Biochemist: How does an antibody grip a surface that mixes greasy aromatic rings with charged side chains? The rings favor burial, while the charges need water or a partner. That is the problem at this site on acylphosphatase, and our binder is an antibody Fv.

The target sequence: MSDLASVQIAVYGLVQGVFFRYFTEQKARQLGLTGYVRNLPQEGTVEVRAEGERNKLETLINYLKVGPPTAKVTDVTTKWSEYTGGYFAFHIRH

The starting binder: VH: QVQLVQSGAEVKKPGSSVKVSCKVSGGSLRSYLYNWVRQAPGQGLEWMGRILTVLGTINYAQKFQGRVTITADESTSTAYMELSSLRSEDTAVYYCARGDDDLTFDIWGQGTMVTVSS VL: DIQMTQSPSSLSASVGDRVTITCQASQDIDNNLNWYQHKPGKAPNLLISDASSLQTGVPSRFSGSGSGTHFTFTISSLQPEDIATYYCQHAGSSNTLTFGQGTKLEIK

The two are predicted to dock like this:
Amino acid sequence: MSDLASVQIAVYGLVQGVFFRYFTEQKARQLGLTGYVRNLPQEGTVEVRAEGERNKLETLINYLKVGPPTAKVTDVTTKWSEYTGGYFAFHIRH
Amino acid sequence: QVQLVQSGAEVKKPGSSVKVSCKVSGGSLRSYLYNWVRQAPGQGLEWMGRILTVLGTINYAQKFQGRVTITADESTSTAYMELSSLRSEDTAVYYCARGDDDLTFDIWGQGTMVTVSS
Amino acid sequence: DIQMTQSPSSLSASVGDRVTITCQASQDIDNNLNWYQHKPGKAPNLLISDASSLQTGVPSRFSGSGSGTHFTFTISSLQPEDIATYYCQHAGSSNTLTFGQGTKLEIK
């Protein structure tokens, strides 16, 4: 646990209404990450905030570049910051 | 109009198994979660498990883990729930229910009465 | 699995009364909680999603609030057609879904 981080992720494409948030939660939990995923009001955008080990966060980002089979991800952007410890689990947020 | 049409009522003996079907009429399995919920006489709703075929995921309630099997056949647009080692306490109405990406139950089947008696 | 505990298990009230039902989760579920109305012989009907979001076509006398582990459901002025059993339900996908045990509401 020597390299904990925080990352804000925006996922663009056909990513709403395709179980993207459910996919994200499953992967984040398998990786032991905390935070949230939500649909943004603008069409075709999903926001993820994730915290945990940097290597696990990078693995999550790679999953999000692909998404579930029903999604078409066109872009993923990230903003890294310091680990806060402010999340106790990973949730879908509305 | 999408409907969930379940198989008919069953009377079963203790120790046997039951398999309830839930056919999606006017739609496809692939885009939705299919949940199984039961209600025993005089009792509340009890979630048993769900399947999401597009992700290949199945989740079971801990109480039923090891006794329940949920499957789907996309070619016939039918979901199935099989409960084994039946006891009298398993006497209930069994429902399938469709869930969407927001994880709410928007369409319910008509229910299937399963009676377990000797 | 997350446990959902509703209170009270049954309730008798008069038309026009304010009715409050509570639901407690065994762990933090953020706002991932729905309220359903269930009348015998009918499918459950979603009233409130995400703790407080009133569904289209649901009368404004129904409301919900809360986050984390403690949630409330309120009928501001009870009507005769509100006789039903009400369930809270954890709606997240992190574990299994669970219903509260239900609250049976009757009119005096």

Structural biologist: Every structure and outcome here is computed, not measured. Numbering is sequential along each chain. Residues marked heavy or light belong to the binder, and all others to the target. Each variant is compared with the parent, the best design so far.

Biochemist: Take glutamate in place of heavy Thr57, which grazes Gln26, and phenylalanine in place of light Ser93, which lies against Tyr22 and hydrogen-bonds to Glu25. What happens?

Structural biologist: The pair is predicted to be tolerated, with no real gain, so the parent stays. The glutamate only skims Tyr22 and Gln26, while the phenylalanine trades the serine's contacts for packing on His91. Gains and losses may cancel.

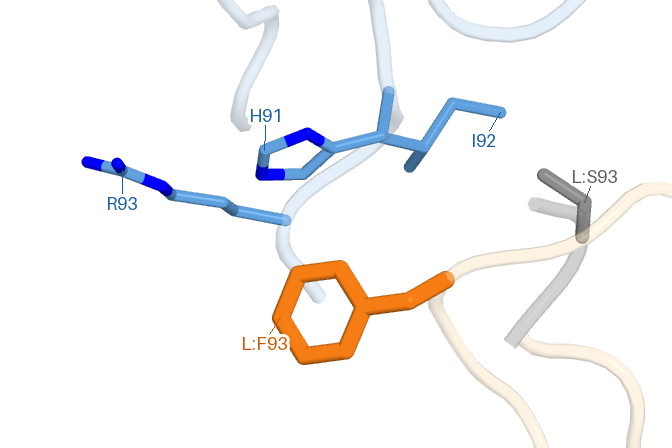
Phenylalanine in place of light Ser93 near His91, Ile92 and Arg93, with the old binder laid onto the new pose; old side chains are gray, new ones orange and target residues blue. Here and below, any dashes link polar atoms that lie close in one sampled model; a bond that most other predictions lack is treated as absent in the text.

Biochemist: What about isoleucine in place of both heavy Asp100 and heavy Asp101? The former brushes Phe19. The latter packs on Gly17 and Phe19, hydrogen-bonds to the Phe19 backbone and forms a salt bridge with Arg21.

Structural biologist: That is predicted to be severely damaging, and no reliable pose emerges. Isoleucine offers neither charge nor side-chain hydrogen bonds, so losing heavy Asp101 is the likelier cause, though the changes are not separated.

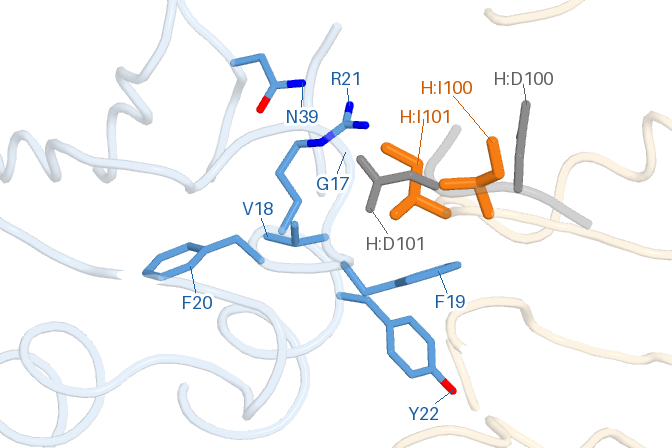
Isoleucines in place of heavy Asp100 and Asp101, laid onto the parent's pose near Gly17, Phe19 and Arg21.

Biochemist: And isoleucine in place of heavy Leu52, which rests on Phe19, with tyrosine in place of heavy Thr57, at the edge of Gln26?

Structural biologist: Together they are expected to help, and this becomes the parent. The isoleucine reaches both Phe19 and Tyr22, and the tyrosine packs on Gln26. Fuller coverage of this patch plausibly outweighs the hydrogen bonds lost by light Asp28 and light Asn32.

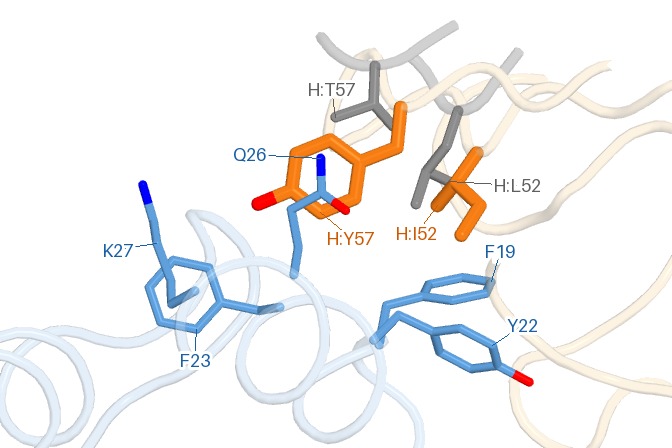
Isoleucine in place of heavy Leu52 and tyrosine in place of heavy Thr57, with Phe19, Tyr22 and Gln26.

Biochemist: Heavy Ser31 hardly meets Phe19, and light Asn32 lies against His94. Suppose we have asparagine in place of heavy Ser31 and tryptophan in place of light Asn32?

Structural biologist: This variant is predicted to strengthen binding, and both changes carry forward. The asparagine packs against Thr70 and hydrogen-bonds to it. The broad indole ring covers Ile92, Arg93 and His94, with a hydrogen bond to His94. Longer reach at either edge of the site could explain the gain.

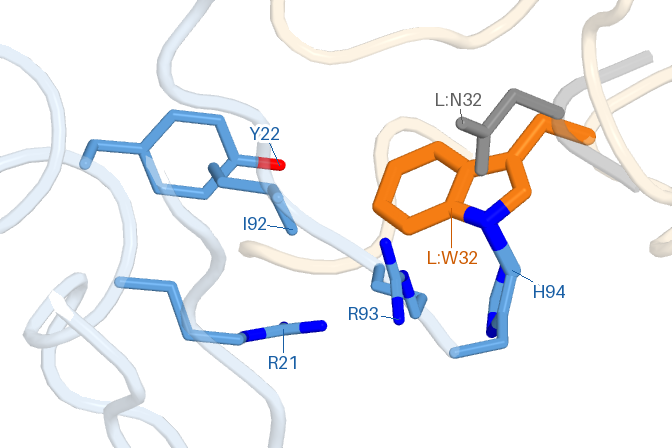
Tryptophan in place of light Asn32, beside Ile92, Arg93 and His94.

Biochemist: Consider threonine in place of heavy Tyr57, which packs on Gln26, and tryptophan in place of light Ser93, now bonded to Glu25 and touching Ile92.

Structural biologist: They are expected to hurt, so the parent stands. The threonine scarcely reaches Gln26, and the tryptophan keeps the Ile92 contact but loses the Glu25 bond. An aromatic ring at light 93 appears tolerable in the first variant, which casts some suspicion on removing the tyrosine.

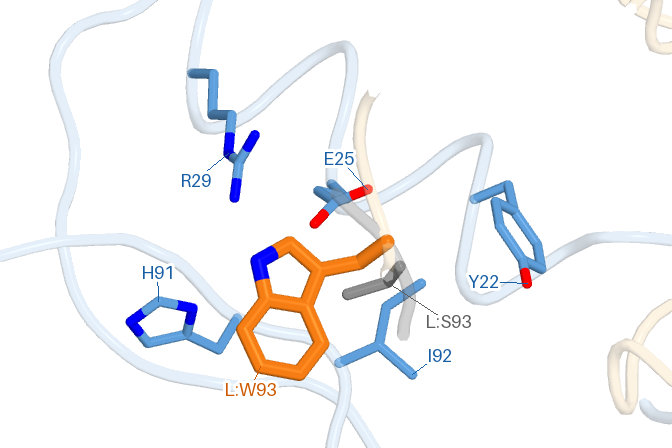
Tryptophan in place of light Ser93, with Glu25, His91 and Ile92.

Biochemist: Light Gly92 has no lasting contact with the target. What does leucine in place of it do?

Structural biologist: It is predicted to make little difference and is not kept here. The leucine just brushes Ile92, so there seems to be room for a side chain but little for it to grip.

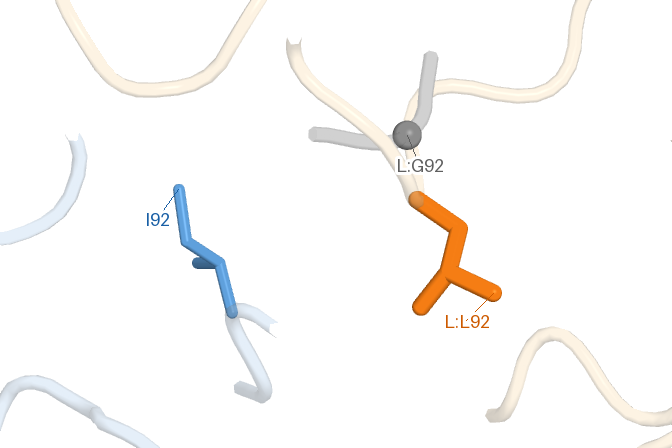
Leucine in place of light Gly92, near the target's Ile92.

Biochemist: Its neighbor also lacks a steady contact. How does glutamate in place of light Ala91 fare?

Structural biologist: The change is predicted to be advantageous and joins the parent. The glutamate itself only grazes Tyr22, which hardly explains the gain. The effect may be indirect: light Ser93 and light Asn95 pick up hydrogen bonds to Arg29, although heavy Asp101 and light Trp32 lose some of theirs.

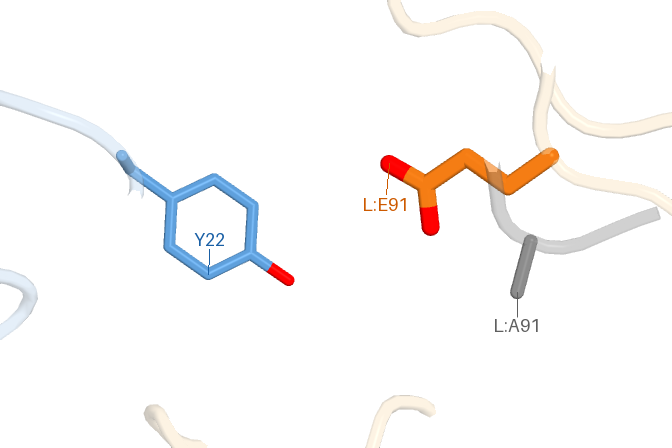
Glutamate in place of light Ala91 near Tyr22, with the old binder laid onto the new pose.

Biochemist: Heavy Ile52 sits against Phe19 and Tyr22. What of phenylalanine in place of heavy Ile52?

Structural biologist: This single change is predicted to weaken binding sharply, so isoleucine stays. The ring keeps Tyr22 but loses Phe19, and nearby heavy Leu55 slips off Tyr22 and Pro68. Aromatic neighbors need not favor another ring; this space probably suits a compact, branched side chain.

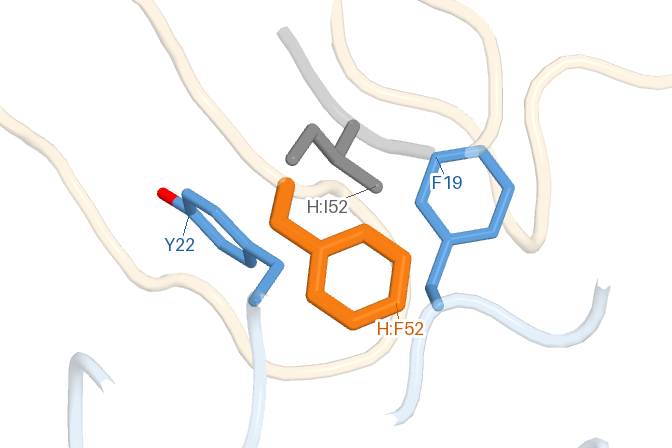
Phenylalanine in place of heavy Ile52, with Phe19 and Tyr22.

Biochemist: Now take methionine in place of heavy Phe105, glutamate in place of light Asp30, leucine in place of light Gly92 and aspartate in place of light Asn95. The first two positions have no stable contact, the glycine skims Arg29, and the asparagine hydrogen-bonds to it.

Structural biologist: The set is expected to help, and all of it enters the parent. The aspartate forms a salt bridge with Arg29, while the other new side chains make no persistent contact. Charge pairing is an appealing explanation, but it is not isolated. The pose also shifts, with heavy Tyr57 gaining Tyr22 and heavy Asp102 losing its salt bridge to Arg21.

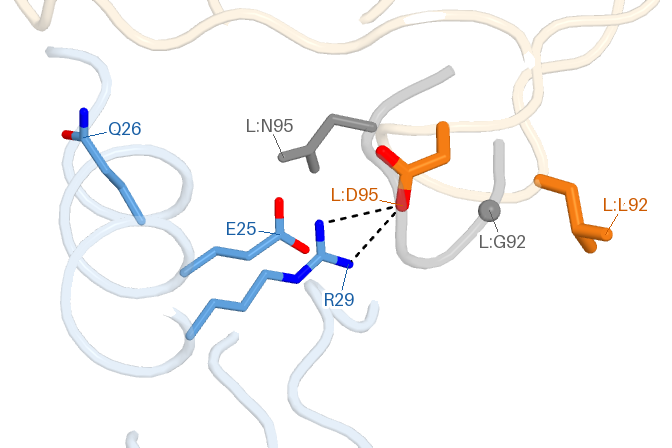
Aspartate in place of light Asn95 and leucine in place of light Gly92, with Glu25, Gln26 and Arg29.

Biochemist: Heavy Leu55 now packs on Tyr22 and Phe23 and makes a backbone hydrogen bond with Gln26, while light Ser94 bonds to Glu25. What about valine in place of heavy Leu55 and alanine in place of light Ser94?

Structural biologist: That is predicted to be damaging, and neither is kept. Of the leucine's partners, valine retains only Phe23. Alanine touches Tyr22 but has no hydroxyl for Glu25. Either the shorter reach or the missing bond could be responsible.

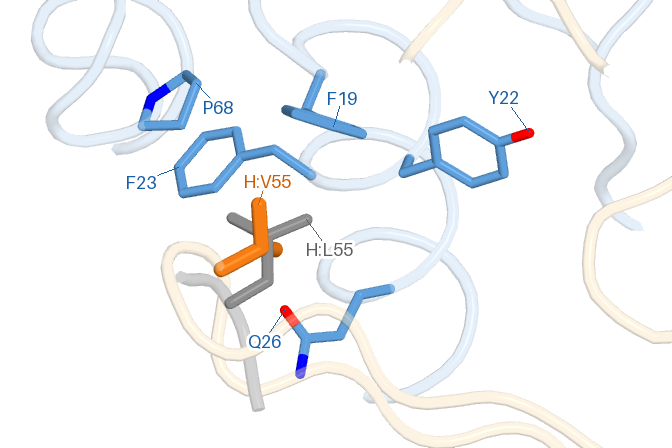
Valine in place of heavy Leu55, with Tyr22, Phe23 and Gln26.

Biochemist: Another variant has valine in place of both heavy Arg50 and heavy Tyr57, and tyrosine in place of both heavy Gly56 and heavy Leu103. The arginine grazes Tyr22, the glycine grazes Gln26, and the leucine rests on His94. Heavy Tyr57 now packs on Tyr22, Glu25 and Gln26 and hydrogen-bonds to Glu25 and Arg29.

Structural biologist: It is expected to hurt badly and is set aside. Heavy Val50 and heavy Tyr56 find no steady partner, heavy Tyr103 lies on Tyr22 and Ile92 instead of His94, and heavy Val57 keeps only Gln26. Dismantling the network around heavy 57 probably contributes, though the blame cannot be divided.

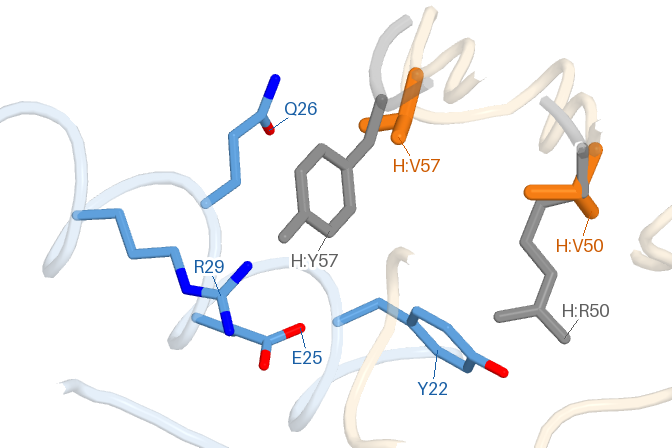
Valines in place of heavy Tyr57 and Arg50, with Tyr22, Glu25, Gln26 and Arg29.

Biochemist: And serine in place of heavy Tyr57, with those same partners, plus serine in place of light Trp32, which lies on His94?

Structural biologist: A large weakening of binding is predicted, so both rings stay. The serines barely reach Gln26 and His94, respectively. A hydroxyl alone apparently cannot stand in for a ring that spans the gap and supplies packing surface.

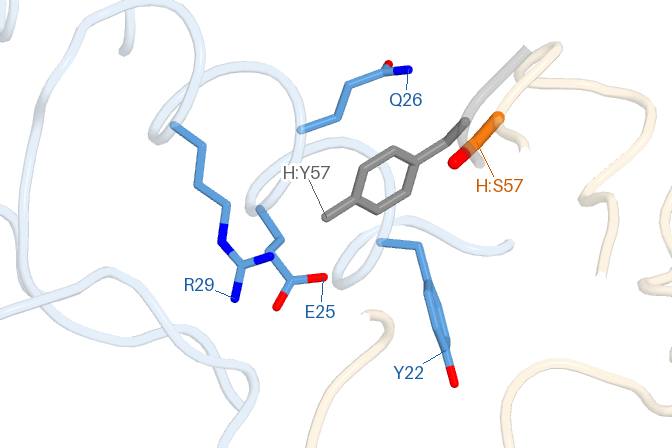
Serine in place of heavy Tyr57, with Tyr22, Glu25, Gln26 and Arg29.

Biochemist: What follows from phenylalanine in place of heavy Arg30, which brushes Pro69, and aspartate in place of heavy Leu55, on Tyr22 and Phe23?

Structural biologist: The predicted damage is severe, and the parent stands. The phenylalanine finds no lasting contact. The aspartate touches and hydrogen-bonds to Tyr22 but loses Phe23 and Gln26, and the pose moves. Putting a carboxylate in this greasy patch likely costs more in shed water than the new bond repays.

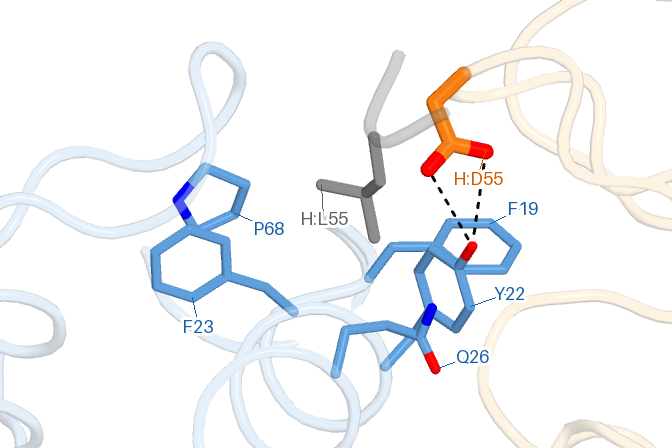
Aspartate in place of heavy Leu55, with Tyr22, Phe23 and Pro68.

Biochemist: Consider phenylalanine in place of heavy Leu33, which packs on Phe19, and tyrosine in place of heavy Ile52, which meets Phe19 and Tyr22.

Structural biologist: These are expected to hurt greatly and are dropped. No dependable pose emerges, so there are no new contacts to read. Crowding around Phe19 is a reasonable guess, consistent with phenylalanine alone at heavy 52.

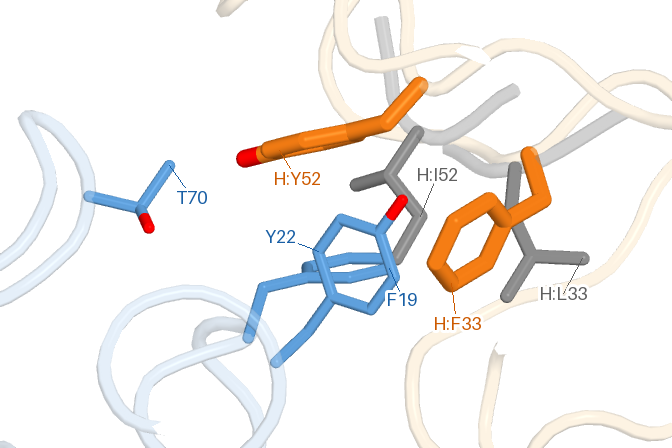
Tyrosine in place of heavy Ile52 and phenylalanine in place of heavy Leu33, near Phe19 and Tyr22.

Biochemist: How about leucine in place of heavy Gly56, just touching Gln26, and arginine in place of heavy Asp101? That aspartate packs on Gly17 and Phe19, bonds to the backbone of Val18 and Phe19, and pairs with Arg21.

Structural biologist: The variant is predicted to weaken binding and is not adopted. The leucine still only skims Gln26, and the arginine retains just the Gly17 packing. A positive side chain seems ill suited to a spot lined by backbone amides and Arg21.

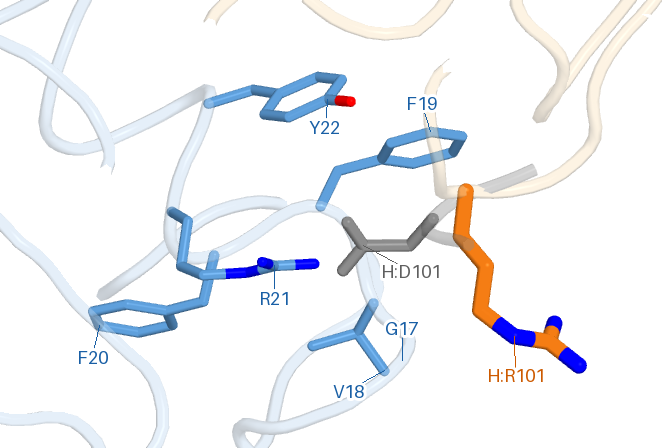
Arginine in place of heavy Asp101, with Gly17, Val18, Phe19 and Arg21.

Biochemist: Take valine in place of heavy Ile52, against Phe19 and Tyr22, and histidine in place of heavy Tyr57, which spans Tyr22, Glu25, Gln26 and Arg29.

Structural biologist: The pair is predicted to be damaging, leaving the parent unchanged. Valine preserves both aromatic contacts, whereas histidine holds only Gln26. That points tentatively to the shorter ring, which lacks tyrosine's far-reaching hydroxyl.

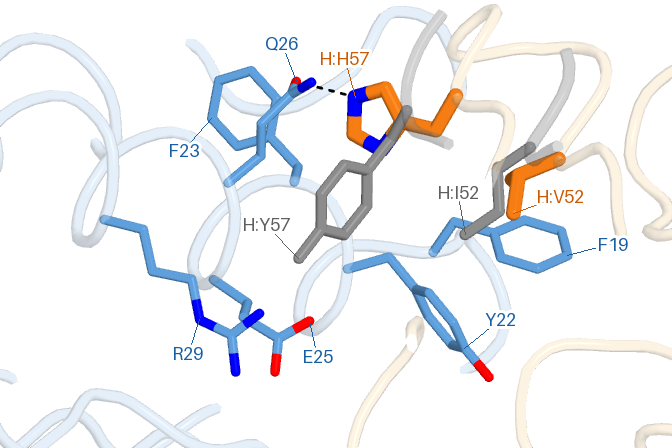
Histidine in place of heavy Tyr57 and valine in place of heavy Ile52, with Phe19, Tyr22, Glu25 and Gln26.

Biochemist: Suppose we have valine in place of heavy Asn31, arginine in place of heavy Tyr57, lysine in place of heavy Asn59 and tyrosine in place of light Asp95. In the parent, the first packs on Thr70, the second spans Tyr22 to Arg29, the third grazes Arg29, and the fourth forms a salt bridge with it.

Structural biologist: This is expected to hurt substantially, and none of it is kept. The arginine does pair with Glu25, bond to the Tyr22 backbone and pack on Gln26. But the valine only brushes Phe19 and Thr70, and the lysine and tyrosine make no steady contact. Arg29 loses its partners and gains positive neighbors, which may outweigh the new salt bridge.

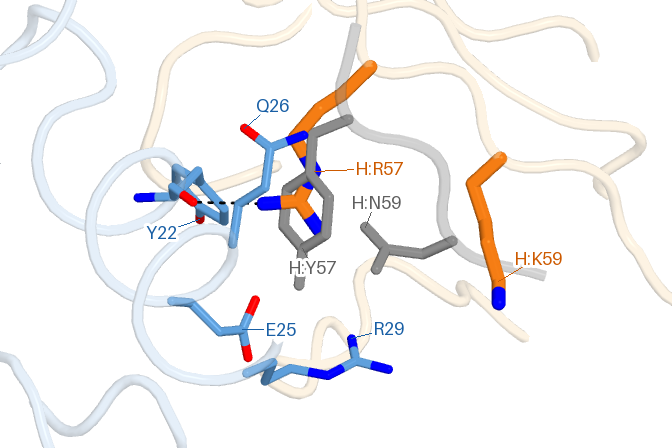
Arginine in place of heavy Tyr57 and lysine in place of heavy Asn59, with Tyr22, Glu25, Gln26 and Arg29.

Biochemist: And histidine in place of heavy Tyr32, which skims Phe19, with phenylalanine in place of heavy Leu55, which packs on Tyr22 and Phe23 and bonds to Gln26?

Structural biologist: Weaker binding is predicted, so the parent stays. The histidine still only skims Phe19. The phenylalanine packs more widely, on Tyr22, Phe23, Gln26 and Pro68, though the backbone bond to Gln26 disappears. The contacts do not clearly explain the loss.

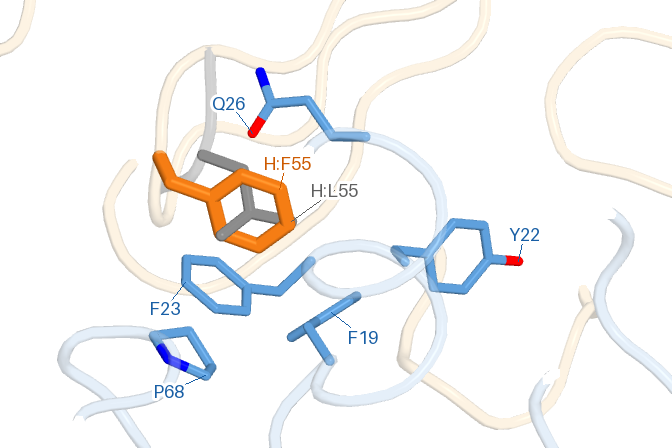
Phenylalanine in place of heavy Leu55, with Tyr22, Phe23, Gln26 and Pro68.

Biochemist: Which design comes out best overall?

Structural biologist: The parent that gained light Asp95. It also carries heavy Asn31, Ile52, Tyr57 and Met105, and light Glu30, Trp32, Glu91 and Leu92. It is predicted to bind far better than the start, with a confidently modelled interface.

Its sequence: VH: QVQLVQSGAEVKKPGSSVKVSCKVSGGSLRNYLYNWVRQAPGQGLEWMGRIITVLGYINYAQKFQGRVTITADESTSTAYMELSSLRSEDTAVYYCARGDDDLTMDIWGQGTMVTVSS VL: DIQMTQSPSSLSASVGDRVTITCQASQDIENWLNWYQHKPGKAPNLLISDASSLQTGVPSRFSGSGSGTHFTFTISSLQPEDIATYYCQHELSSDTLTFGQGTKLEIK

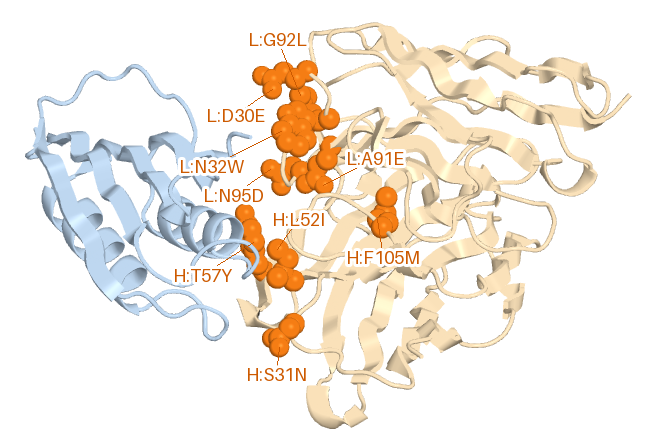
The whole final complex, with the target pale blue, the binder pale orange and side chains that differ from the start as orange spheres.

Biochemist: So what does this target want from a binder?

Structural biologist: The predictions favor an aliphatic core over Phe19, Tyr22 and Phe23, supplied by heavy Leu33, Ile52 and Leu55. Around it they favor acids facing the arginines: heavy Asp101 at Arg21 and the adjoining backbone, and light Asp95 at Arg29. Tyrosine suits heavy 57, combining packing with hydrogen bonds to Glu25 and Arg29. At the edges, light Trp32 and heavy Leu103 cover His94, heavy Asn31 meets Thr70, and light Ser94 bonds to Glu25. Light Glu91 is favored too, for unclear reasons.

The predictions argue most directly against a ring at heavy 52. With less certainty, since those changes come in groups, they disfavor shortening, charging or enlarging heavy Leu55, shrinking heavy Tyr57 or light Trp32, and removing the acids that face Arg21 and Arg29.